A protein surface built from strands and loops, with greasy side chains lying among charges and exposed backbone, poses a chemical problem: a binder must cover the nonpolar parts without leaving buried polar groups unpaired. The site considered here, on the bacterial repressor LexA, was such a surface.

Target sequence: MRITDSVDLPLLGFIAAGSPIEPHTDSEASFKVSPEMISGKKRSYVLQVKGKSMIEDHIDDGDYVVIEETQNVTDGDIVVALLDNGLATLKRFYKELTRVRLEPANSSMSPIYATNVQIQGRVVGLIRKFQY

Starting design, a 64-residue minibinder: DRRVIRALLDRADEVLRELPPGSRDGRAARRLMALARSGGFKTADQARNFLVILRIFVFRARNQ

Computed backbone of the complex, before any changes:
């Protein structure tokens, strides 16, 4: 254990990346992470990935992603995007001339094009637990 | 399945109460809740996804 250098990040639930599953979320769950994984200037939280829309970026179903809270994202960032229907998705962000393209990292899936998308944050870390 | 969605939306209402009603996020969340109650979700997983969004909004509000 590193001396007092861990940061507790709350697990806020699951983010759909293409496939629905039944959550077993403990709303009190948290992750201890190294301060080097996050910005000291912005807050972060953790979501668990559901589905395979980001599998080609090596983010698989069941992985935990560390999300930096920001609306300031650049092309290629993996983001949590809130759509007009009240649902969130995990995708790569690309700003186009008149719209946003939300690109899955899965060649069997299609992009989402939107002019009204609210960026909730971007992925800055990955936590994968292996079960033996 | 419709009973599970209703229960999840009831839980979402509890989370929603933690948002100031006059805040931008609070107003947006309440608008989305009204759409959800009018039959906007077809699966329980959509309702679970929405619940996560509300938890993100609460997390953001606590930073203010």
């Amino acid at each position: 254990m590193r001396i007092t250098d861990s940061v507790d990040l709350p697990l806020l639930g699951f983010i759909a990346a293409g496939s629905p599953i039944e959550p077993h979320t403990d709303s009190e769950a948290s992750f201890k992470v190294s301060p080097e994984m996050i910005s000291g200037k912005k807050r972060s939280y953790v979501l668990q990935v559901k589905g395979k829309s980001m599998i080609e970026d090596h983010i698989d179903d069941g992985d935990y992603v560390v999300i930096e809270e920001t609306q300031n994202v650049t092309d290629g960032d993996i983001v949590v995007a809130l759509l007009d229907n009240g649902l969130a998705t995990l995708k790569r962000f690309y700003k186009e001339l008149t719209r946003v393209r939300l690109e899955p990292a899965n060649s069997s899936m299609s992009p989402i094009y939107a002019t009204n998308v609210q960026i909730q944050g971007r992925v800055v870390g990955l936590i994968r637990k292996f079960q033996y | 399945d419709r009973r599970v969605i209703r229960a999840l939306l009831d839980r979402a209402d509890e989370v929603l109460r933690e948002l100031p009603p006059g805040s931008r996020d609070g107003r947006a969340a309440r608008r989305l809740m009204a759409l959800a109650r009018s039959g906007g979700f077809k699966t329980a997983d959509q309702a679970r996804n929405f619940l996560v969004i509300l938890r993100i909004f609460v997390f953001r509000a606590r930073n203010q």

All structures and outcomes here were computed, and none was measured. The starting binder lay against LexA mainly through its third helix, with help from helix 2 and the loop between them. Each round introduced mutations into the best design so far.

## Round 1: F41Y/R48T/R60I

In the binder's loop, F41 rested on target L87. On helix 3, R48 touched target E22, while R60 met target E69 and hydrogen-bonded to target Q120. The F41Y/R48T/R60I variant was predicted to engage LexA less strongly than the starting design did, and was set aside.

Y41 added a hydrogen bond to the backbone of target N85, but T48 had no lasting partner, and I60, though bonded to the backbone of target R43, lost Q120. The arginines' contacts may have been worth more than the new ones.

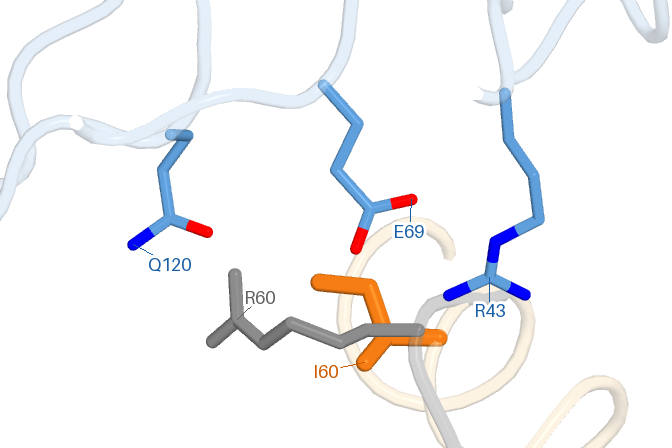
R60I beside target R43, E69 and Q120, with the old side chain gray, the new one orange and target residues blue. The close-ups each come from a single predicted structure, whose polar contacts are dashed; some don't hold up in repeat predictions, and the text doesn't count them.

## Round 2: N49W

N49, on binder helix 3, touched target L87 and A88 and hydrogen-bonded to the latter's backbone. N49W gave a far better binder in the prediction and was carried forward.

The tryptophan spread across target L47, A88, T89 and L90. Elsewhere, binder L32 reached target L82, and binder D45 reached target K50. Surface buried by the broad indole ring probably more than repaid the lost hydrogen bond.

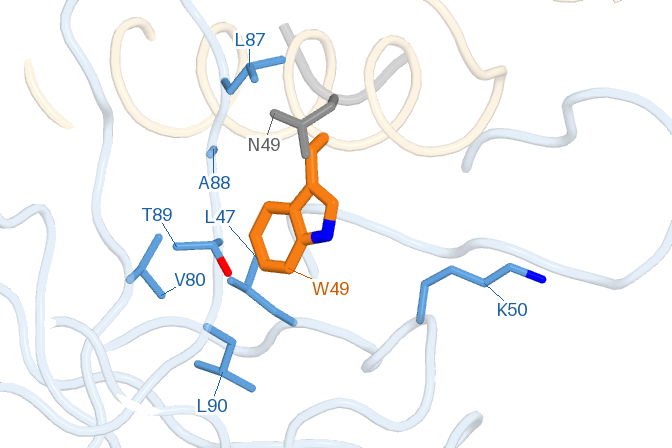
N49W among target L47, A88, T89 and L90.

## Round 3: F41L/F59W/N63Q

Binder F41 lay on target G86 and L87. Near the end of helix 3, F59 sat among target P10, L12, R43 and Y45, and N63 leaned on target R43. There was reason to expect that F41L/F59W/N63Q made binding neither stronger nor weaker, and it was not kept.

W59 added target S44 and E69, Q63 stayed on target R43, and L41 only grazed its partners. A gain from the larger ring may have offset a loss in the loop.

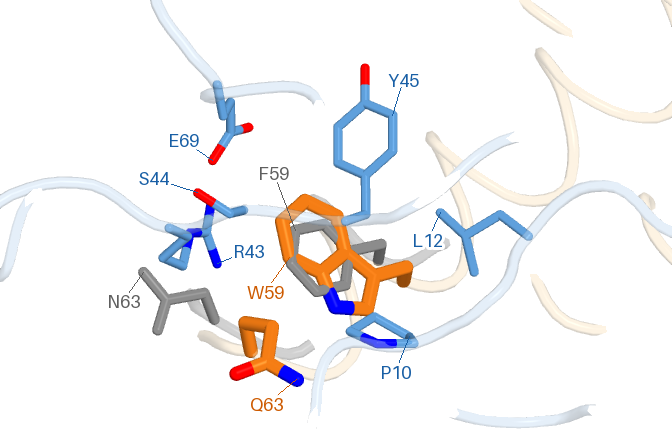
F59W and N63Q with target P10, L12, R43, S44, Y45 and E69.

## Round 4: R62E

R62, near the binder's C terminus, had no consistent contact with LexA. It was changed to glutamate, and the computed outcome for binding was a steep decline.

The variant could not be placed reliably on the target. Reversing a charge can act at a distance, but the contacts did not explain this result.

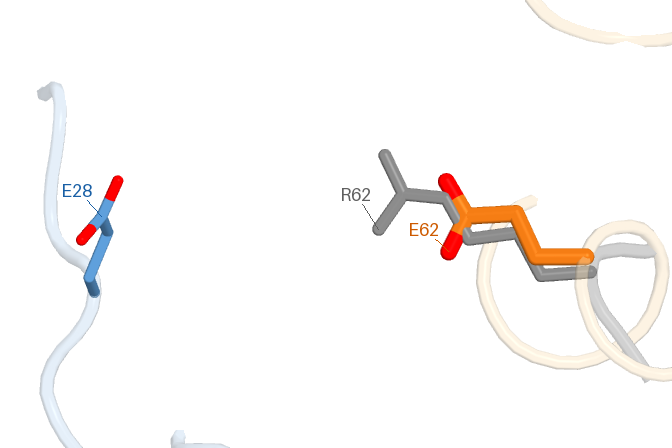
R62E shown with target E28.

## Round 5: W49F

Binder W49 covered target L47, A88, T89 and L90. For the W49F variant, the predicted strength of binding shrank greatly.

Of those partners, phenylalanine retained only A88, and binder F57 came off target L82. An aromatic ring alone seemed insufficient: phenylalanine had neither tryptophan's reach nor asparagine's ability to hydrogen-bond to the backbone.

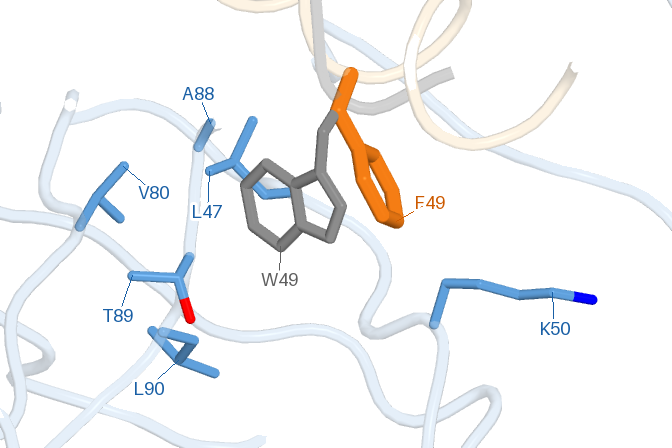
W49F beside target L47, A88, T89 and L90.

## Round 6: Q46A

Q46, early in binder helix 3, lay against target L87. Swapped into the best design so far, Q46A severely impaired modelled binding.

Alanine scarcely reached that leucine, and binder W49 lost target T89, while binder R48 met target K50. Glutamine's methylene groups can cover a nonpolar neighbour, so its length probably mattered.

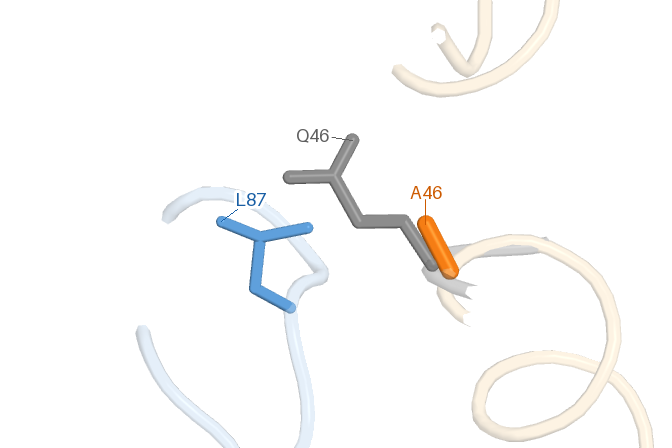
Q46A next to target L87.

## Round 7: R48K/L51K/R62L

On binder helix 3, R48 touched target I15 near the like charge of target K50, L51 touched target E22, and R62 had no regular partner. The R48K/L51K/R62L variant was predicted to engage LexA much less strongly than the best design so far did.

No dependable bound arrangement emerged. As in round 4, R62 had been removed, but either new lysine could also have contributed.

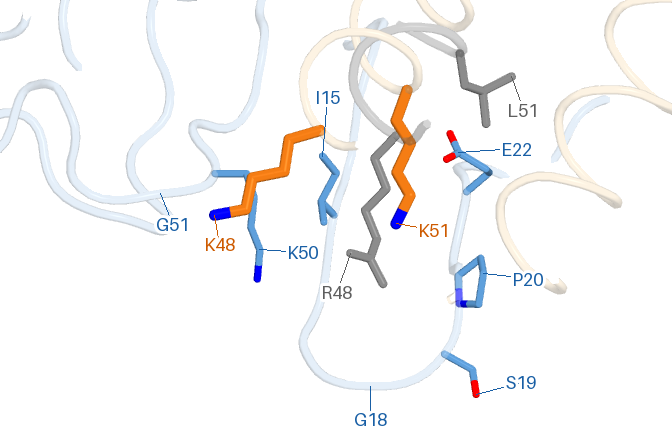
R48K and L51K, overlaid on the earlier design's pose, near target I15, E22 and K50.

## Round 8: L32Q

From binder helix 2, L32 pressed against target L82 and G86. L32Q yielded a worse predicted binder.

Glutamine kept target G86 but lost L82, and binder L35, F41 and W49 also shed contacts. A polar amide was probably a poor substitute where one leucine had met another.

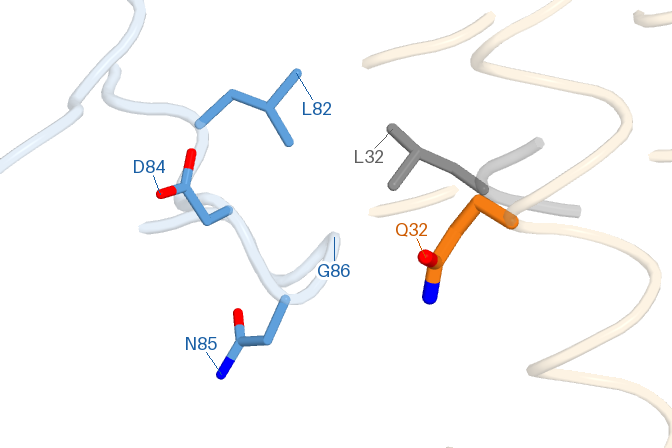
L32Q with target L82, D84, N85 and G86.

## Round 9: D45S/L51F/F57M

Along binder helix 3, D45, L51 and F57 touched target K50, E22 and L82, respectively. There was reason to expect that D45S/L51F/F57M made binding much weaker.

The variant's position on LexA was uncertain. Losing the negative charge beside target K50 was a plausible cause, though inseparable from the other mutations.

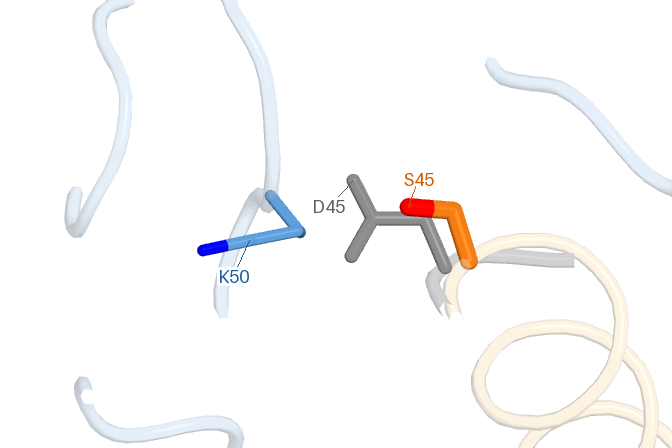
D45S near target K50, with the variant superimposed on the earlier design's pose.

## Round 10: R48E/I53L/F59I

Binder R48 contacted target I15, binder I53 sat on target L82 and A88, and binder F59 nestled among target P10, L12, R43 and Y45. With R48E/I53L/F59I, the predicted outcome for binding was a large decline.

There was no trustworthy complex to inspect. Glutamate might have suited the nearby target K50, but reshaping two hydrophobic side chains at the same time may have spoiled the fit.

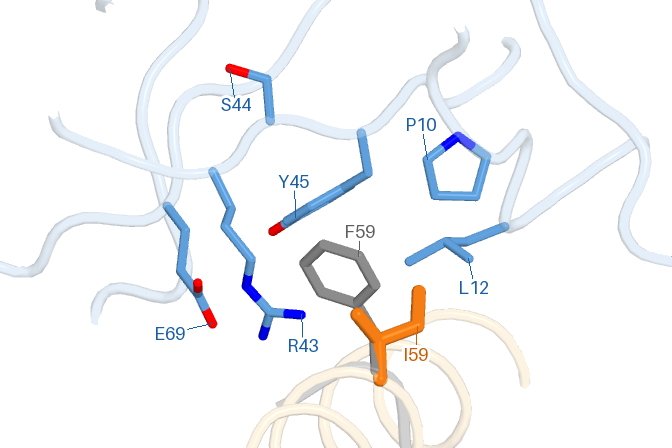
F59I, placed in the earlier design's pose, among target P10, L12, R43 and Y45.

## Round 11: R31V

R31, on binder helix 2, only brushed target D84. For the R31V variant, the computed strength of binding fell sharply.

No binding position could be assigned with confidence. The arginine may have supplied a longer-range attraction to the aspartate, since so light a contact hardly accounted for the loss.

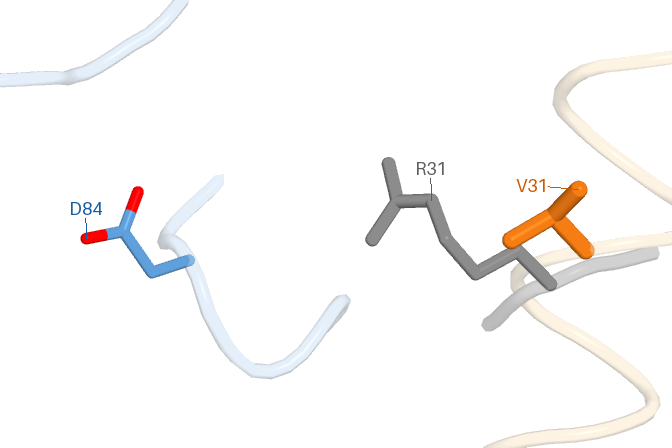
R31V beside target D84.

## Round 12: Q46M/R48N/F50G

On binder helix 3, Q46 touched target L87, R48 touched target I15, and F50 skimmed target G86. Introducing Q46M/R48N/F50G did not appreciably alter predicted binding, and the variant was not adopted.

M46 moved to target G86, N48 grazed target G18, S19 and P20, and G50 made no lasting contact. Binder R11 formed a salt bridge with target E22, and binder R24 and D25 reached target Q118. These gains may have balanced contacts lost by binder L32, L35 and F41.

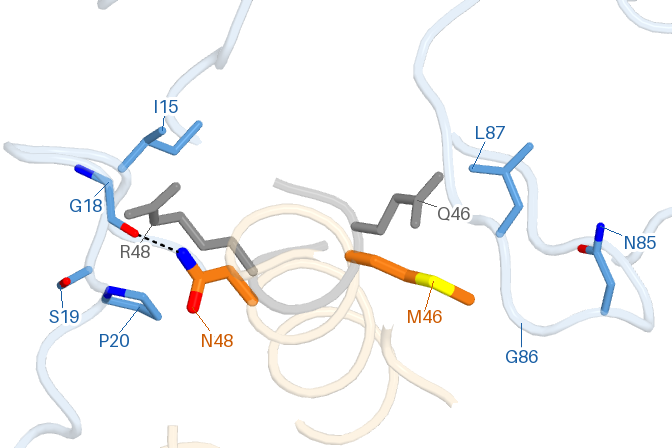
R48N and Q46M with target I15, G18, S19, P20, G86 and L87.

## Round 13: D45G

D45, near the start of binder helix 3, lay against target K50. The D45G variant was computed to engage LexA far less strongly than the best design so far did.

Its placement was unresolved. Glycine removed the charge facing the lysine and may also have loosened the helix. The result supported the suspicion about D45 in round 9.

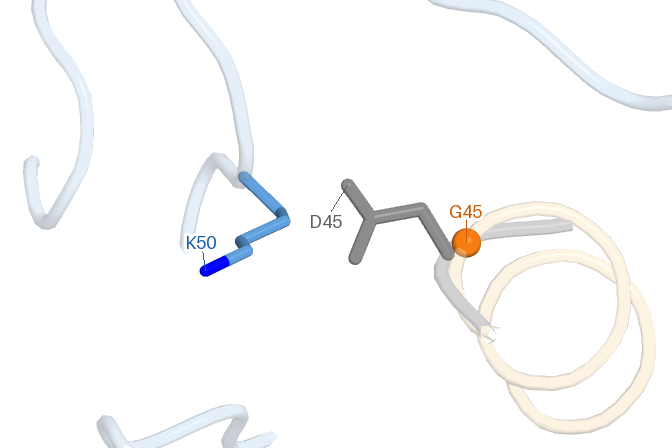
D45G near target K50, overlaid on the earlier design's pose.

## Round 14: R60N

Binder R60 hydrogen-bonded to target Q120. R60N made for a far worse binder, by prediction.

The model offered no reliable complex. Asparagine can form hydrogen bonds, but it lacks arginine's charge and was probably too short to span this gap.

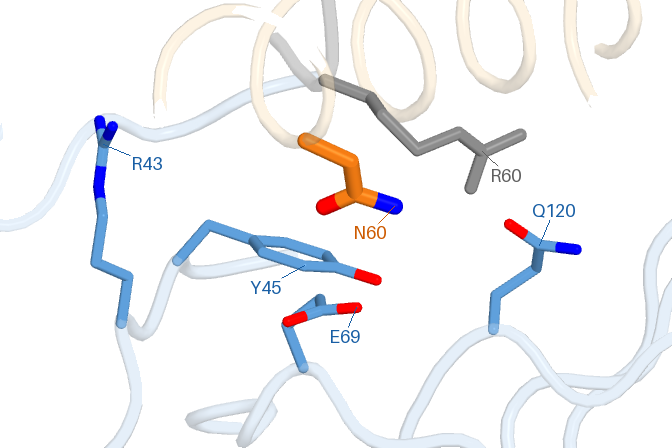
R60N among target R43, Y45, E69 and Q120.

## Round 15: R31L

Binder R31, with its glancing contact on target D84, was replaced by leucine. There was reason to expect that R31L made binding much weaker.

The bound arrangement was again in doubt. Leucine suits helices better than valine does, so their shared outcome pointed to the loss of arginine, perhaps its charge, more than to poor helix formation.

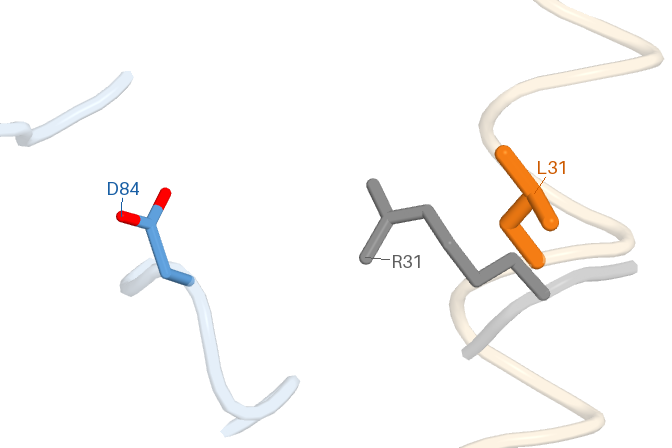
R31L near target D84, with the variant set onto the earlier design's pose.

## Round 16: A28K

A28, on binder helix 2, made no persistent contact with LexA. It was changed to lysine, and the predicted outcome for binding was an improvement. A28K was carried forward alongside N49W.

K28 lay along target Q118 and hydrogen-bonded to it. Binder I53 gained target Q120, although binder R55 lost a hydrogen bond to the backbone of target L12. The long side chain apparently extended the interface to a polar partner beyond alanine's reach.

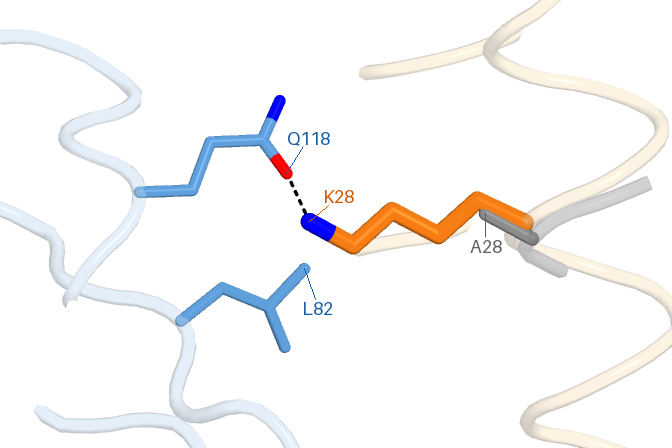
A28K with target L82 and Q118.

## Round 17: R48Q/W49N/F59W

In the updated binder, R48 had no stable partner, W49 covered target A88, T89 and L90, and F59 touched target P10, L12, R43, Y45 and E69. For the R48Q/W49N/F59W variant, the predicted strength of binding grew, making it the best design so far.

Q48 settled on target F14. The restored N49 touched target I15, A16 and A88, hydrogen-bonding to the backbone of both A16 and A88, and W59 exchanged target P10 for S44. Asparagine thus bridged separate stretches of LexA, which it had not done at the start. Its new surroundings may have made tryptophan dispensable there, but no single mutation could be credited.

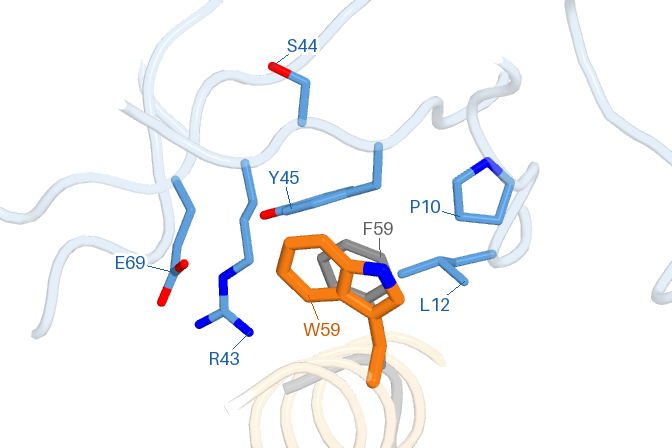
F59W among target P10, L12, R43, S44, Y45 and E69.

## Round 18: R60N

Binder R60 now formed a salt bridge with target E69 and hydrogen bonds to target Q120 and the backbone of target R43. Swapped into this design, R60N impaired predicted binding.

Asparagine kept only the backbone bond, although binder W59 picked up target P10. The loss was milder than in round 14, but again suggested a need for length and positive charge.

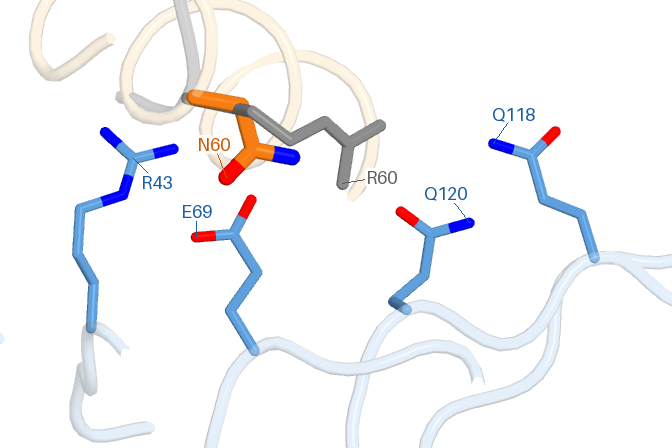
R60N beside target R43, E69, Q118 and Q120.

## Round 19: L35H/F41V/I53L

L35 on binder helix 2 touched target N85, binder F41 covered target G86 and L87, and binder I53 met target L82, A88 and Q120. The L35H/F41V/I53L variant was predicted to engage LexA far less strongly than the best design so far did.

H35 hydrogen-bonded to the backbone of target N85, but V41 hardly reached target L87 and L53 lost target A88. Binder K28 and L32 also lost packing contacts. The new bond probably could not repay such widespread loosening.

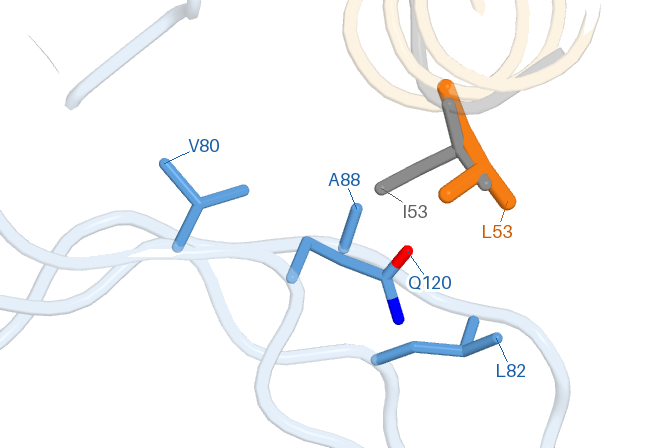
I53L with target V80, L82, A88 and Q120.

## The resulting design and its lessons

The best design overall came from round 17 and was predicted to bind far better than the start, with a confidently modelled interface. It carried A28K/R48Q/F59W, position 49 having returned to asparagine.

Final sequence: DRRVIRALLDRADEVLRELPPGSRDGRKARRLMALARSGGFKTADQAQNFLVILRIFVWRARNQ

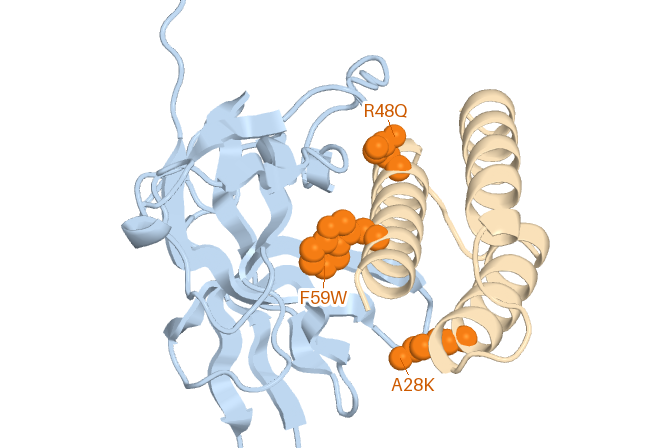
The whole final complex, with LexA pale blue, the binder pale orange and side chains that differ from the start as orange spheres.

The predictions favored a hydrophobic face on the binder: L32 and I53 against target L82, F41 against target G86 and L87, and I56 with an aromatic residue at 59 against target L12 and Y45. Of these, only position 32 was tested alone. Position 46 needed more reach than alanine offered. Position 49 worked either as a tryptophan covering the strand around target A88 or, in the company of Q48 and W59, as an asparagine bridging backbone groups. Phenylalanine filled neither role.

Around that face, the predictions favored charged side chains matched to polar partners: binder K28 with target Q118, binder D45 with target K50, and binder R60 with target E69 and Q120. They also favored keeping binder R31 and R62, despite little or no direct contact. The changes to avoid in the binder were shortening R60, removing the charge of D45, putting an amide at 32, and giving up broad nonpolar packing for an isolated hydrogen bond.